Side-chain replacements in a nanobody against a bacterial DNA ligase

The target is the NAD-dependent DNA ligase of Candidatus Liberibacter solanacearum.

Target sequence: MTDFNTKLHNHLCSRGNLGNPLTDKERRQLKSLLKFEAKFLPTPRQLLKIINDFKPVSQLSFWEALIETEYLTKIVLHHRRWYYRLSDETPLLDADYDKIEIRIIKLAEHFPELYSLAHPIISEVGY

Starting nanobody, numbered sequentially along the chain: DVQLQASGGGSVQAGGSLRLSCVASQNLDSLSYLGWYRQVPGSQRERVALILSDRIDYAGSVEGRFTISRDNAKNSIYLQMNNLKPEDSAVYYCRALKDIFYWGQGTQVTVSS

Predicted structure:
Amino acid sequence: MTDFNTKLHNHLCSRGNLGNPLTDKERRQLKSLLKFEAKFLPTPRQLLKIINDFKPVSQLSFWEALIETEYLTKIVLHHRRWYYRLSDETPLLDADYDKIEIRIIKLAEHFPELYSLAHPIISEVGY
Amino acid sequence: DVQLQASGGGSVQAGGSLRLSCVASQNLDSLSYLGWYRQVPGSQRERVALILSDRIDYAGSVEGRFTISRDNAKNSIYLQMNNLKPEDSAVYYCRALKDIFYWGQGTQVTVSS
Repeated sequence: MTDFNTKLHNHLCSRGNLGNPLTDKERRQLKSLLKFEAKFLPTPRQLLKIINDFKPVSQLSFWEALIETEYLTKIVLHHRRWYYRLSDETPLLDADYDKIEIRIIKLAEHFPELYSLAHPIISEVGY
Repeated sequence: DVQLQASGGGSVQAGGSLRLSCVASQNLDSLSYLGWYRQVPGSQRERVALILSDRIDYAGSVEGRFTISRDNAKNSIYLQMNNLKPEDSAVYYCRALKDIFYWGQGTQVTVSS
């Protein structure tokens, strides 16, 4: 993997210290990939319905909790990249973003086995 | 409504130690996701250490040097910072979760070489 491809991979898949700032070319490429990823994610309106329909975590099966954790983590990471990597407008209001982050934290509290999956969200603020 | 009061910051030379304290207005058992965060001006806040249930997690840059702890009797969360480096200079904040995130006011840590 070339240095550029490694850097782009890290911006898409990683959090925390990513090394040097993005060049203009790298920013355009990341933005294009995030727009592509967005096609497979809920719209902001769909996401608000998901948030409003959350069952109490204590009523979830482990497998339902696993599914929620995987998908919610991906959604949060997507929005963090817009906000923190691109310094660009995010699709969610801050309060709605917080609700998703809090949900992931509560999933990991109730189902300790999910902690490693949720770790990128739990361990970082805004990343 | 949760109030968090952070203290214990100050100036210290590299290699030195400081202990930060954060006193909560409510019983720590009613709070979760207890943590310390830091921010350098012009940068985003970053996690330093957290307690989630029985799990403790540290940022890689501080692991082995910093220790987070809690004292339920004093409604307090602590950050013991050893072997301080100039790059540890920041405003340090505590945070807790109840219904929403609650942040303490910051305490300045300055490490001179």

Nothing here comes from a binding measurement; every structure and outcome is predicted.

The first variant changes the binder's Tyr33 to Phe in CDR1 and Ile100 to Leu in CDR3. It ranks lower than the starting design, our initial reference. Tyr33 rests against target Ile105 and Ile122 and hydrogen-bonds to the latter's backbone, while Ile100 only grazes target Ile102. Phe lacks the hydroxyl for that bond, but the variant's placement is too uncertain to establish a cause.

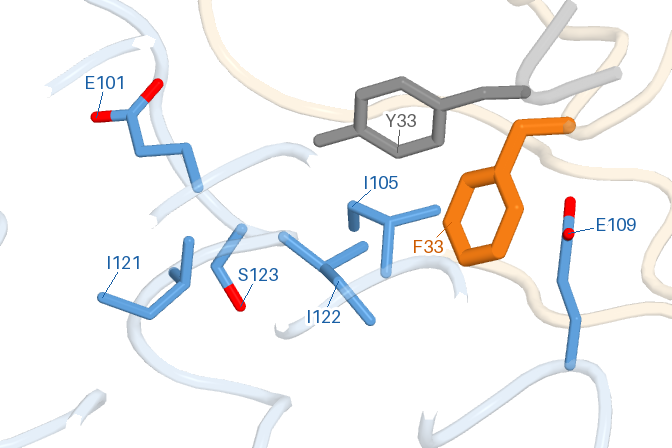
Tyr33 to Phe near target Ile105 and Ile122, with the old side chain gray, the new one orange and target residues blue. The close-ups each come from a single predicted structure, whose polar contacts are dashed; some don't hold up in repeat predictions, and the text doesn't count them.

Ser32 to Gly in CDR1, with Leu97 to Glu in CDR3, makes predicted binding much weaker. In the reference, Ser32 hydrogen-bonds to target Glu109, and Leu97 lies against target Ile102 and Ile105. No reliable model emerges, though losing the hydroxyl and putting a charge beside two isoleucines could both be costly.

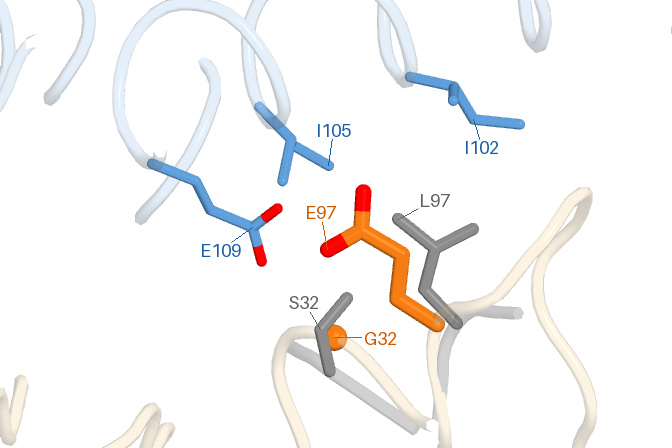
Ser32 to Gly and Leu97 to Glu, overlaid on the reference pose, with target Ile102, Ile105 and Glu109.

Tyr33 to Ser, alone, is expected to reduce affinity. Its new contacts are uncertain, but serine is probably too short to cover target Ile105 and Ile122 as the ring does.

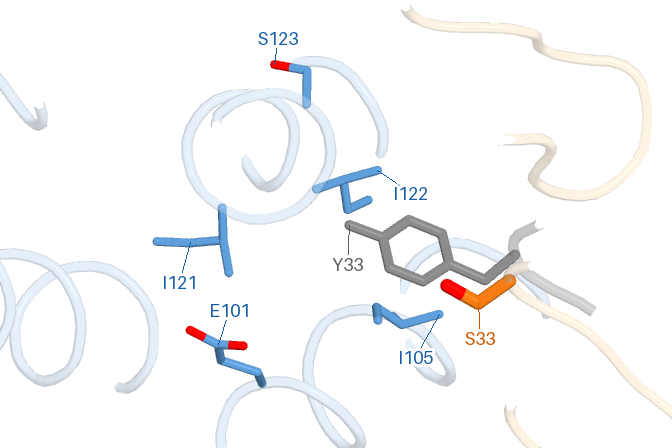
Tyr33 to Ser beside target Ile105 and Ile122.

Tyr33 to Leu, with Arg55 to Lys in CDR2, gives stronger predicted binding and becomes the reference. Leu33 keeps the contacts with target Ile105 and Ile122, and Lys55 keeps the one with target Tyr115. The old side chains' hydrogen bonds to the target backbone, at Ile122 and Pro112, both disappear. Nearby, binder Leu52 trades target Ile122 for Ala108, and binder Asp57 loses its bond to Tyr115. Nonpolar fit may matter more here than those bonds, although neither replacement can be credited alone.

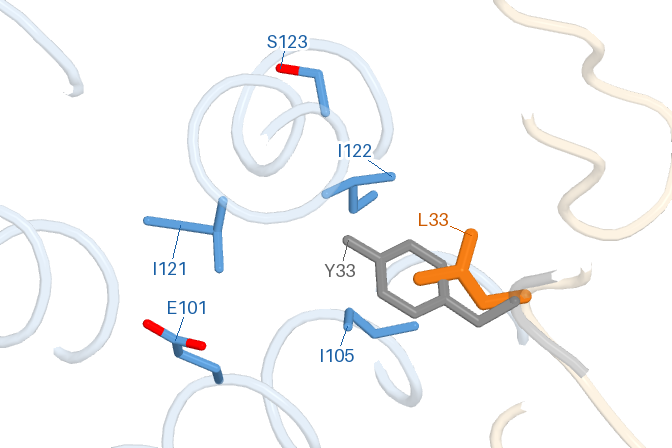
Tyr33 to Leu beside target Ile105 and Ile122.

Changing Leu50 to Tyr and Lys55 to Gly, both in CDR2, is expected to hurt considerably. Leu50 normally meets target Ile122, where a ring may be too bulky, and glycine has no side chain to lay against target Tyr115. Both ideas are tentative because the variant cannot be placed reliably.

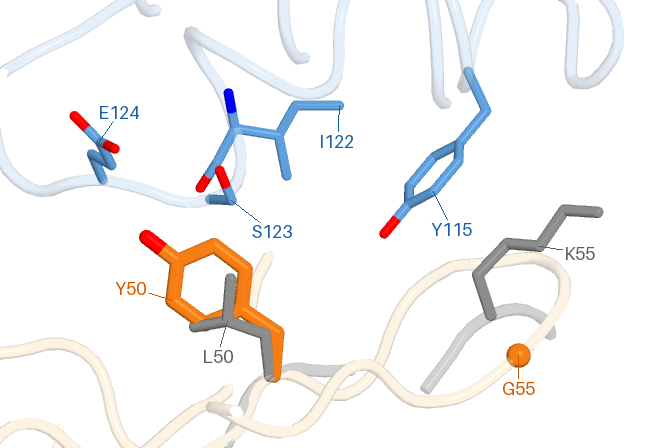
Leu50 to Tyr and Lys55 to Gly, overlaid on the reference pose, with target Tyr115 and Ile122.

A variant with Leu33 to Ser and Leu50 to Val ranks lower. Ser33 still reaches target Ile105, but neither shortened side chain holds on to target Ile122. Contacts gained elsewhere, including binder Gln44 with target Tyr83 and Tyr84, apparently do not compensate, suggesting that covering Ile122 matters.

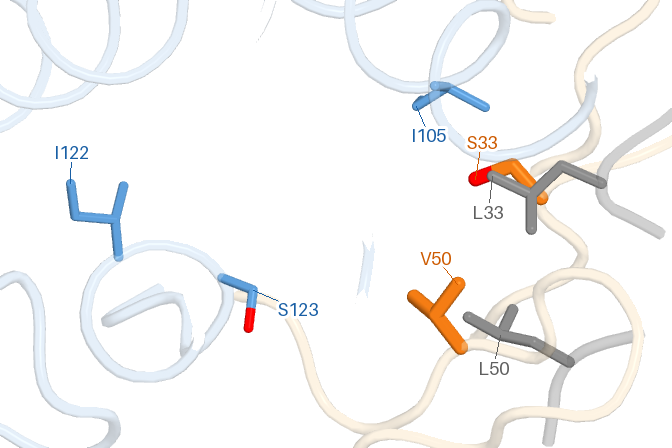
Leu33 to Ser and Leu50 to Val near target Ile105, Ile122 and Ser123.

With Ser32 to Asp and Leu33 to Ile, predicted binding is far weaker. Ser32 sits at the edge of target Lys106 and Glu109, and the glutamate could repel an aspartate. Isoleucine branches closer to the backbone than leucine and may fit target Ile105 and Ile122 differently. There is no dependable structure to check either idea against.

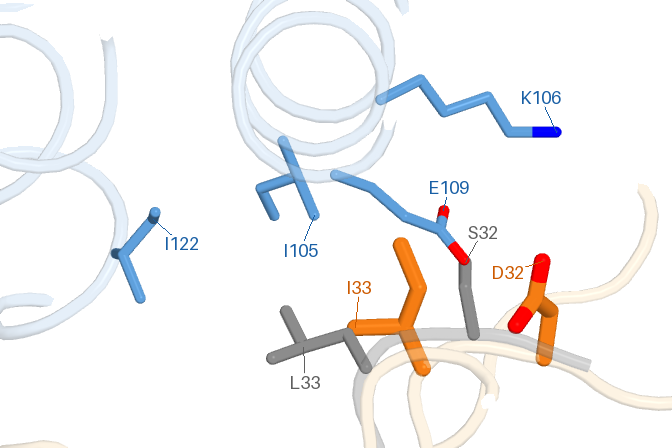
Ser32 to Asp and Leu33 to Ile among target Ile105, Lys106, Glu109 and Ile122.

Leu97 to Thr, on its own, is expected to enhance affinity and is carried into the reference. Leucine touches target Ile102, Ile105 and Lys106, whereas threonine keeps only Ile102, and binder Phe101 now reaches target Asp98. The smaller residue may let CDR3 settle more comfortably, but the contacts alone do not explain the gain.

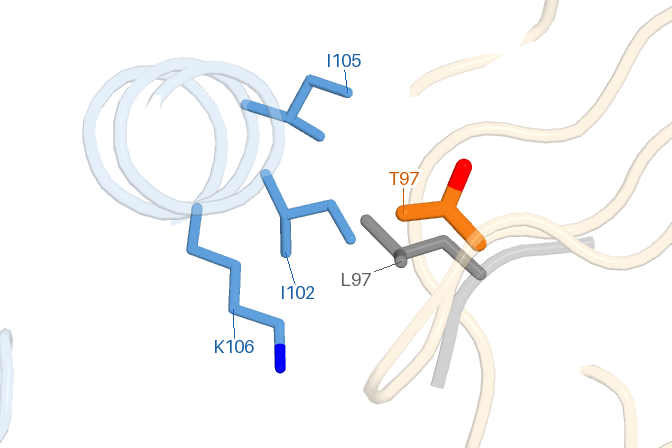
Leu97 to Thr with target Ile102, Ile105 and Lys106.

In CDR2, Leu52 to Glu ranks far lower. Leu52 nestles among target Ile105, Ala108, Glu109 and Tyr115. The glutamate's position is uncertain, but it would probably bring a negative charge into a largely nonpolar patch, next to another acid.

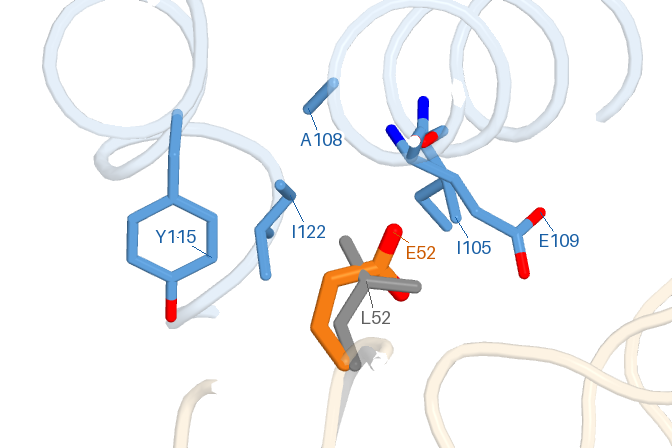
Leu52 to Glu, overlaid on the reference pose, with target Ile105, Ala108, Glu109 and Tyr115.

Pairing Leu52 to Met with Phe101 to Leu in CDR3 is expected to reduce affinity sharply. The binder's Phe101 spans target Asp98, Glu101, Ile102 and Ile105, a surface leucine may cover poorly, while methionine changes the shape presented to target Ala108 and Tyr115. The new contacts are unresolved, but staying hydrophobic seems insufficient at one or both positions.

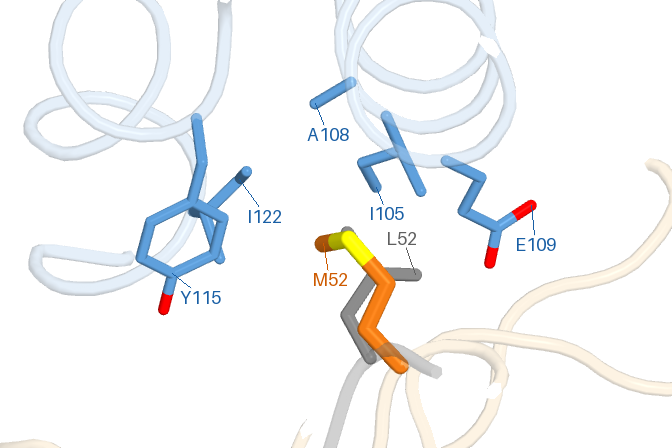
Leu52 to Met among target Ile105, Ala108, Glu109 and Tyr115.

Leu33 to Phe, with Arg95 to Ile in CDR3, leaves predicted binding much weaker. Leu33 fits against target Ile105 and Ile122, while Arg95 only brushes target Val125. The ring may suit the isoleucines less well, but the model is unreliable and the two effects cannot be separated.

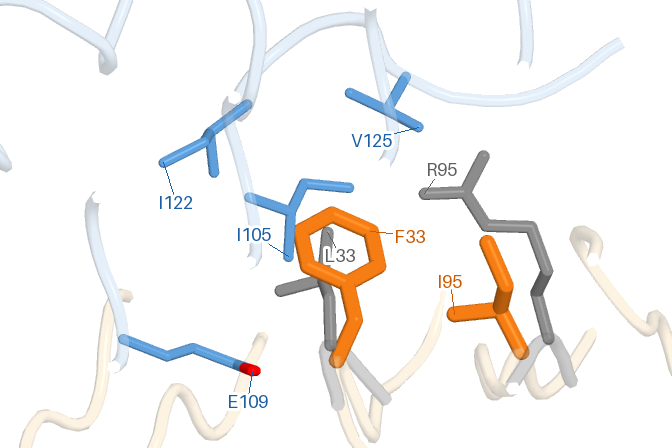
Leu33 to Phe and Arg95 to Ile near target Ile105, Ile122 and Val125.

The combination of Arg95 to Met and Phe101 to Tyr ranks higher and becomes the reference. Met95 has no lasting contact with the target. Tyr101 retains target Asp98 and Ile102, exchanges Ile105 for Val125, and hydrogen-bonds to target Glu101. Binder framework residues Tyr37 and Arg47 also gain hydrogen bonds, to the backbone of target Val125 and to target Tyr127 respectively. A ring with a polar tip plausibly suits this mixed acidic and nonpolar surface, though Met95 may contribute indirectly.

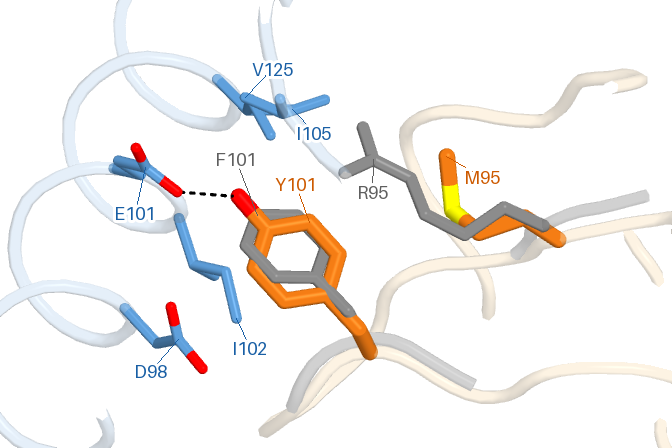
Arg95 to Met and Phe101 to Tyr with target Asp98, Glu101, Ile102 and Val125.

Lys55 to Met, together with Lys98 to Val in CDR3, is expected to hurt greatly. Lys55 leans on target Tyr115, and the backbone of Lys98 hydrogen-bonds to target Lys106. The replacements could in principle preserve both interactions, so without a trustworthy model the loss remains unexplained.

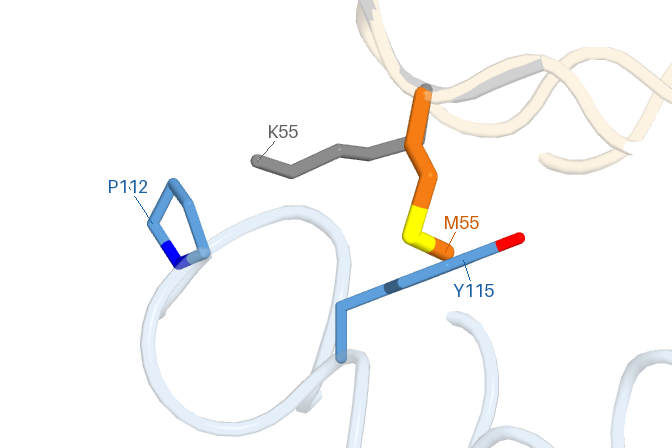
Lys55 to Met, overlaid on the reference pose, with target Pro112 and Tyr115.

After Asp57 to Trp in CDR2 and Tyr101 to His, predicted binding is far weaker. His101 keeps the bond to target Glu101 and the contacts with Ile102 and Val125, but loses target Asp98. Trp57 lies against target Ser123, giving up aspartate's hydrogen bond to target His119, and binder Lys98 loses its bond to target Lys106. These missing polar links may account for part of the drop.

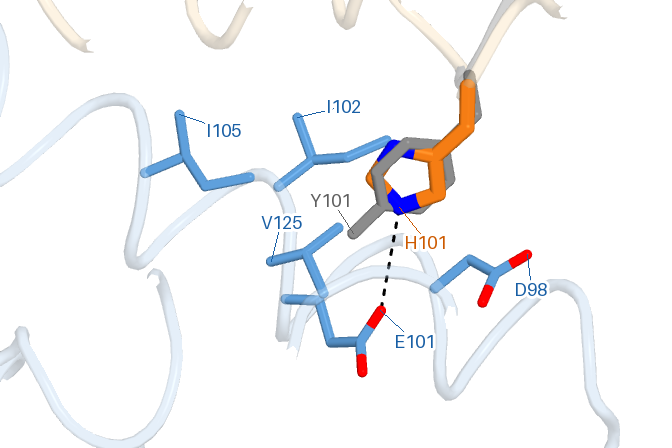
Tyr101 to His with target Asp98, Glu101, Ile102 and Val125.

A variant carrying Leu31 to Asp in CDR1 and Lys55 to Glu ranks much lower. Leu31 just skims target Glu109, and Lys55 lies along target Tyr115. Added negative charge near Glu109 may be unfavorable, though the new arrangement is unclear.

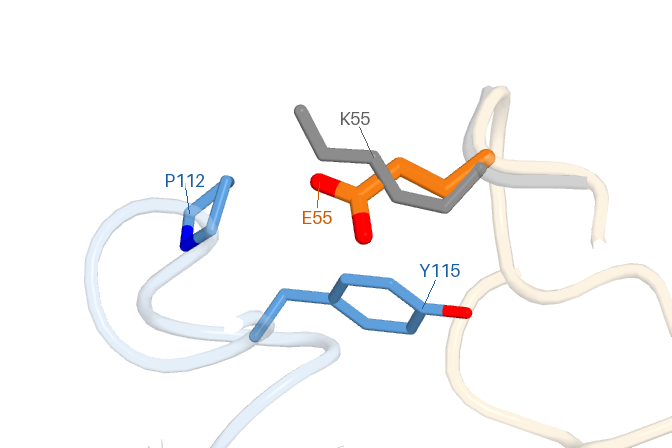
Lys55 to Glu, overlaid on the reference pose, with target Pro112 and Tyr115.

Leu52 to Tyr plus Thr97 to Val is expected to reduce affinity substantially. Tyr52 keeps target Tyr115 and picks up Ile122 but leaves Ile105, Ala108 and Glu109, while binder Leu33 loses its hold on Ile122. Val97 meets target Ile102 and Ile105, where threonine in this reference only brushes Ile105. The larger ring may disrupt the packing shared by CDR1 and CDR2.

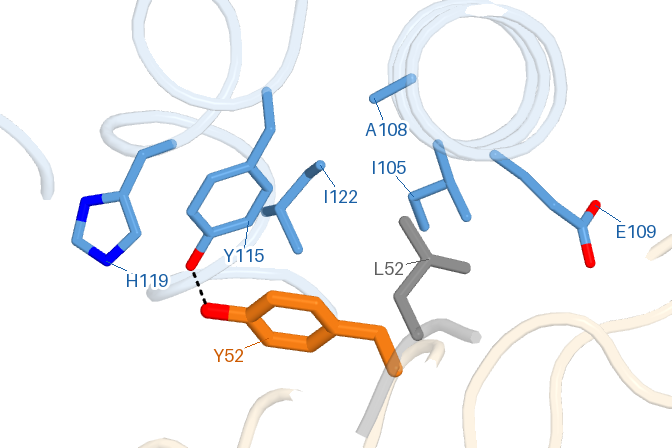
Leu52 to Tyr among target Ile105, Ala108, Glu109, Tyr115 and Ile122.

Leu33 to Phe with Ile100 to Leu ranks far lower. Phe33 touches target Ile105 and Ile122 just as leucine does, and position 100 still only grazes target Ile102. Binder Arg47 loses its bond to target Tyr127, but such modest changes hardly explain so large a fall.

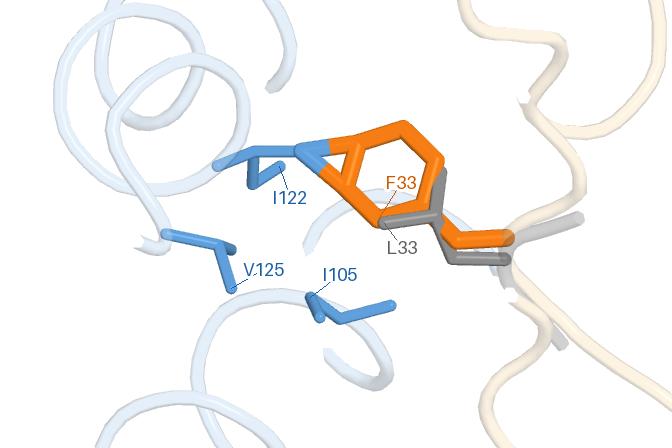
Leu33 to Phe beside target Ile105, Ile122 and Val125.

The best design overall carries Tyr33 to Leu, Arg55 to Lys, Arg95 to Met, Leu97 to Thr and Phe101 to Tyr. Its predicted binding is far stronger than the starting design's, and its interface is modelled with confidence.

Final sequence: DVQLQASGGGSVQAGGSLRLSCVASQNLDSLSLLGWYRQVPGSQRERVALILSDKIDYAGSVEGRFTISRDNAKNSIYLQMNNLKPEDSAVYYCMATKDIYYWGQGTQVTVSS

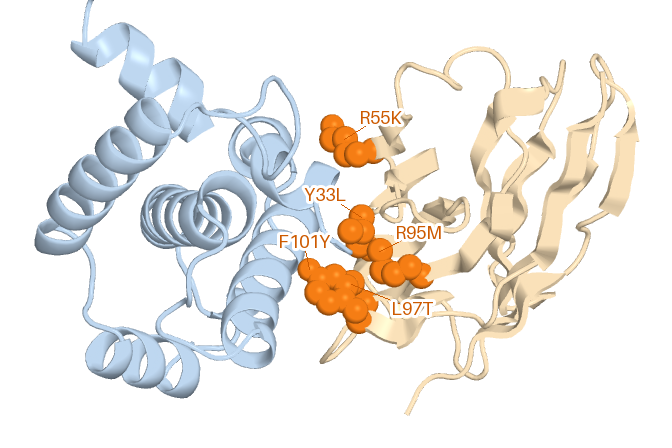
The final complex, with the target pale blue, the binder pale orange and side chains that differ from the start as orange spheres.

Against this target, the predictions favor medium-sized nonpolar side chains over the patch formed by Ile105, Ala108, Tyr115 and Ile122. Leucines at binder positions 33, 50 and 52 supply them. In CDR3, Thr is preferred to Leu at 97, and Tyr101, introduced alongside Met95, covers target Ile102 and Val125 while bonding to target Glu101.

Around that core, the favored design pairs binder Ser32 with target Glu109, Lys55 with target Tyr115, Asp57 with target His119, and the Lys98 backbone with target Lys106. Its framework residues Tyr37, Gln44, Arg47 and Trp103 hold the target's tail from Ser123 to Tyr127.

The clearest things to avoid are Glu at binder position 52 and Ser at 33, each predicted to hurt on its own. Paired replacements also argue, less directly, against acids at 31, 32, 55 and 97, and against aromatic rings at 33, 50, 52 and 57.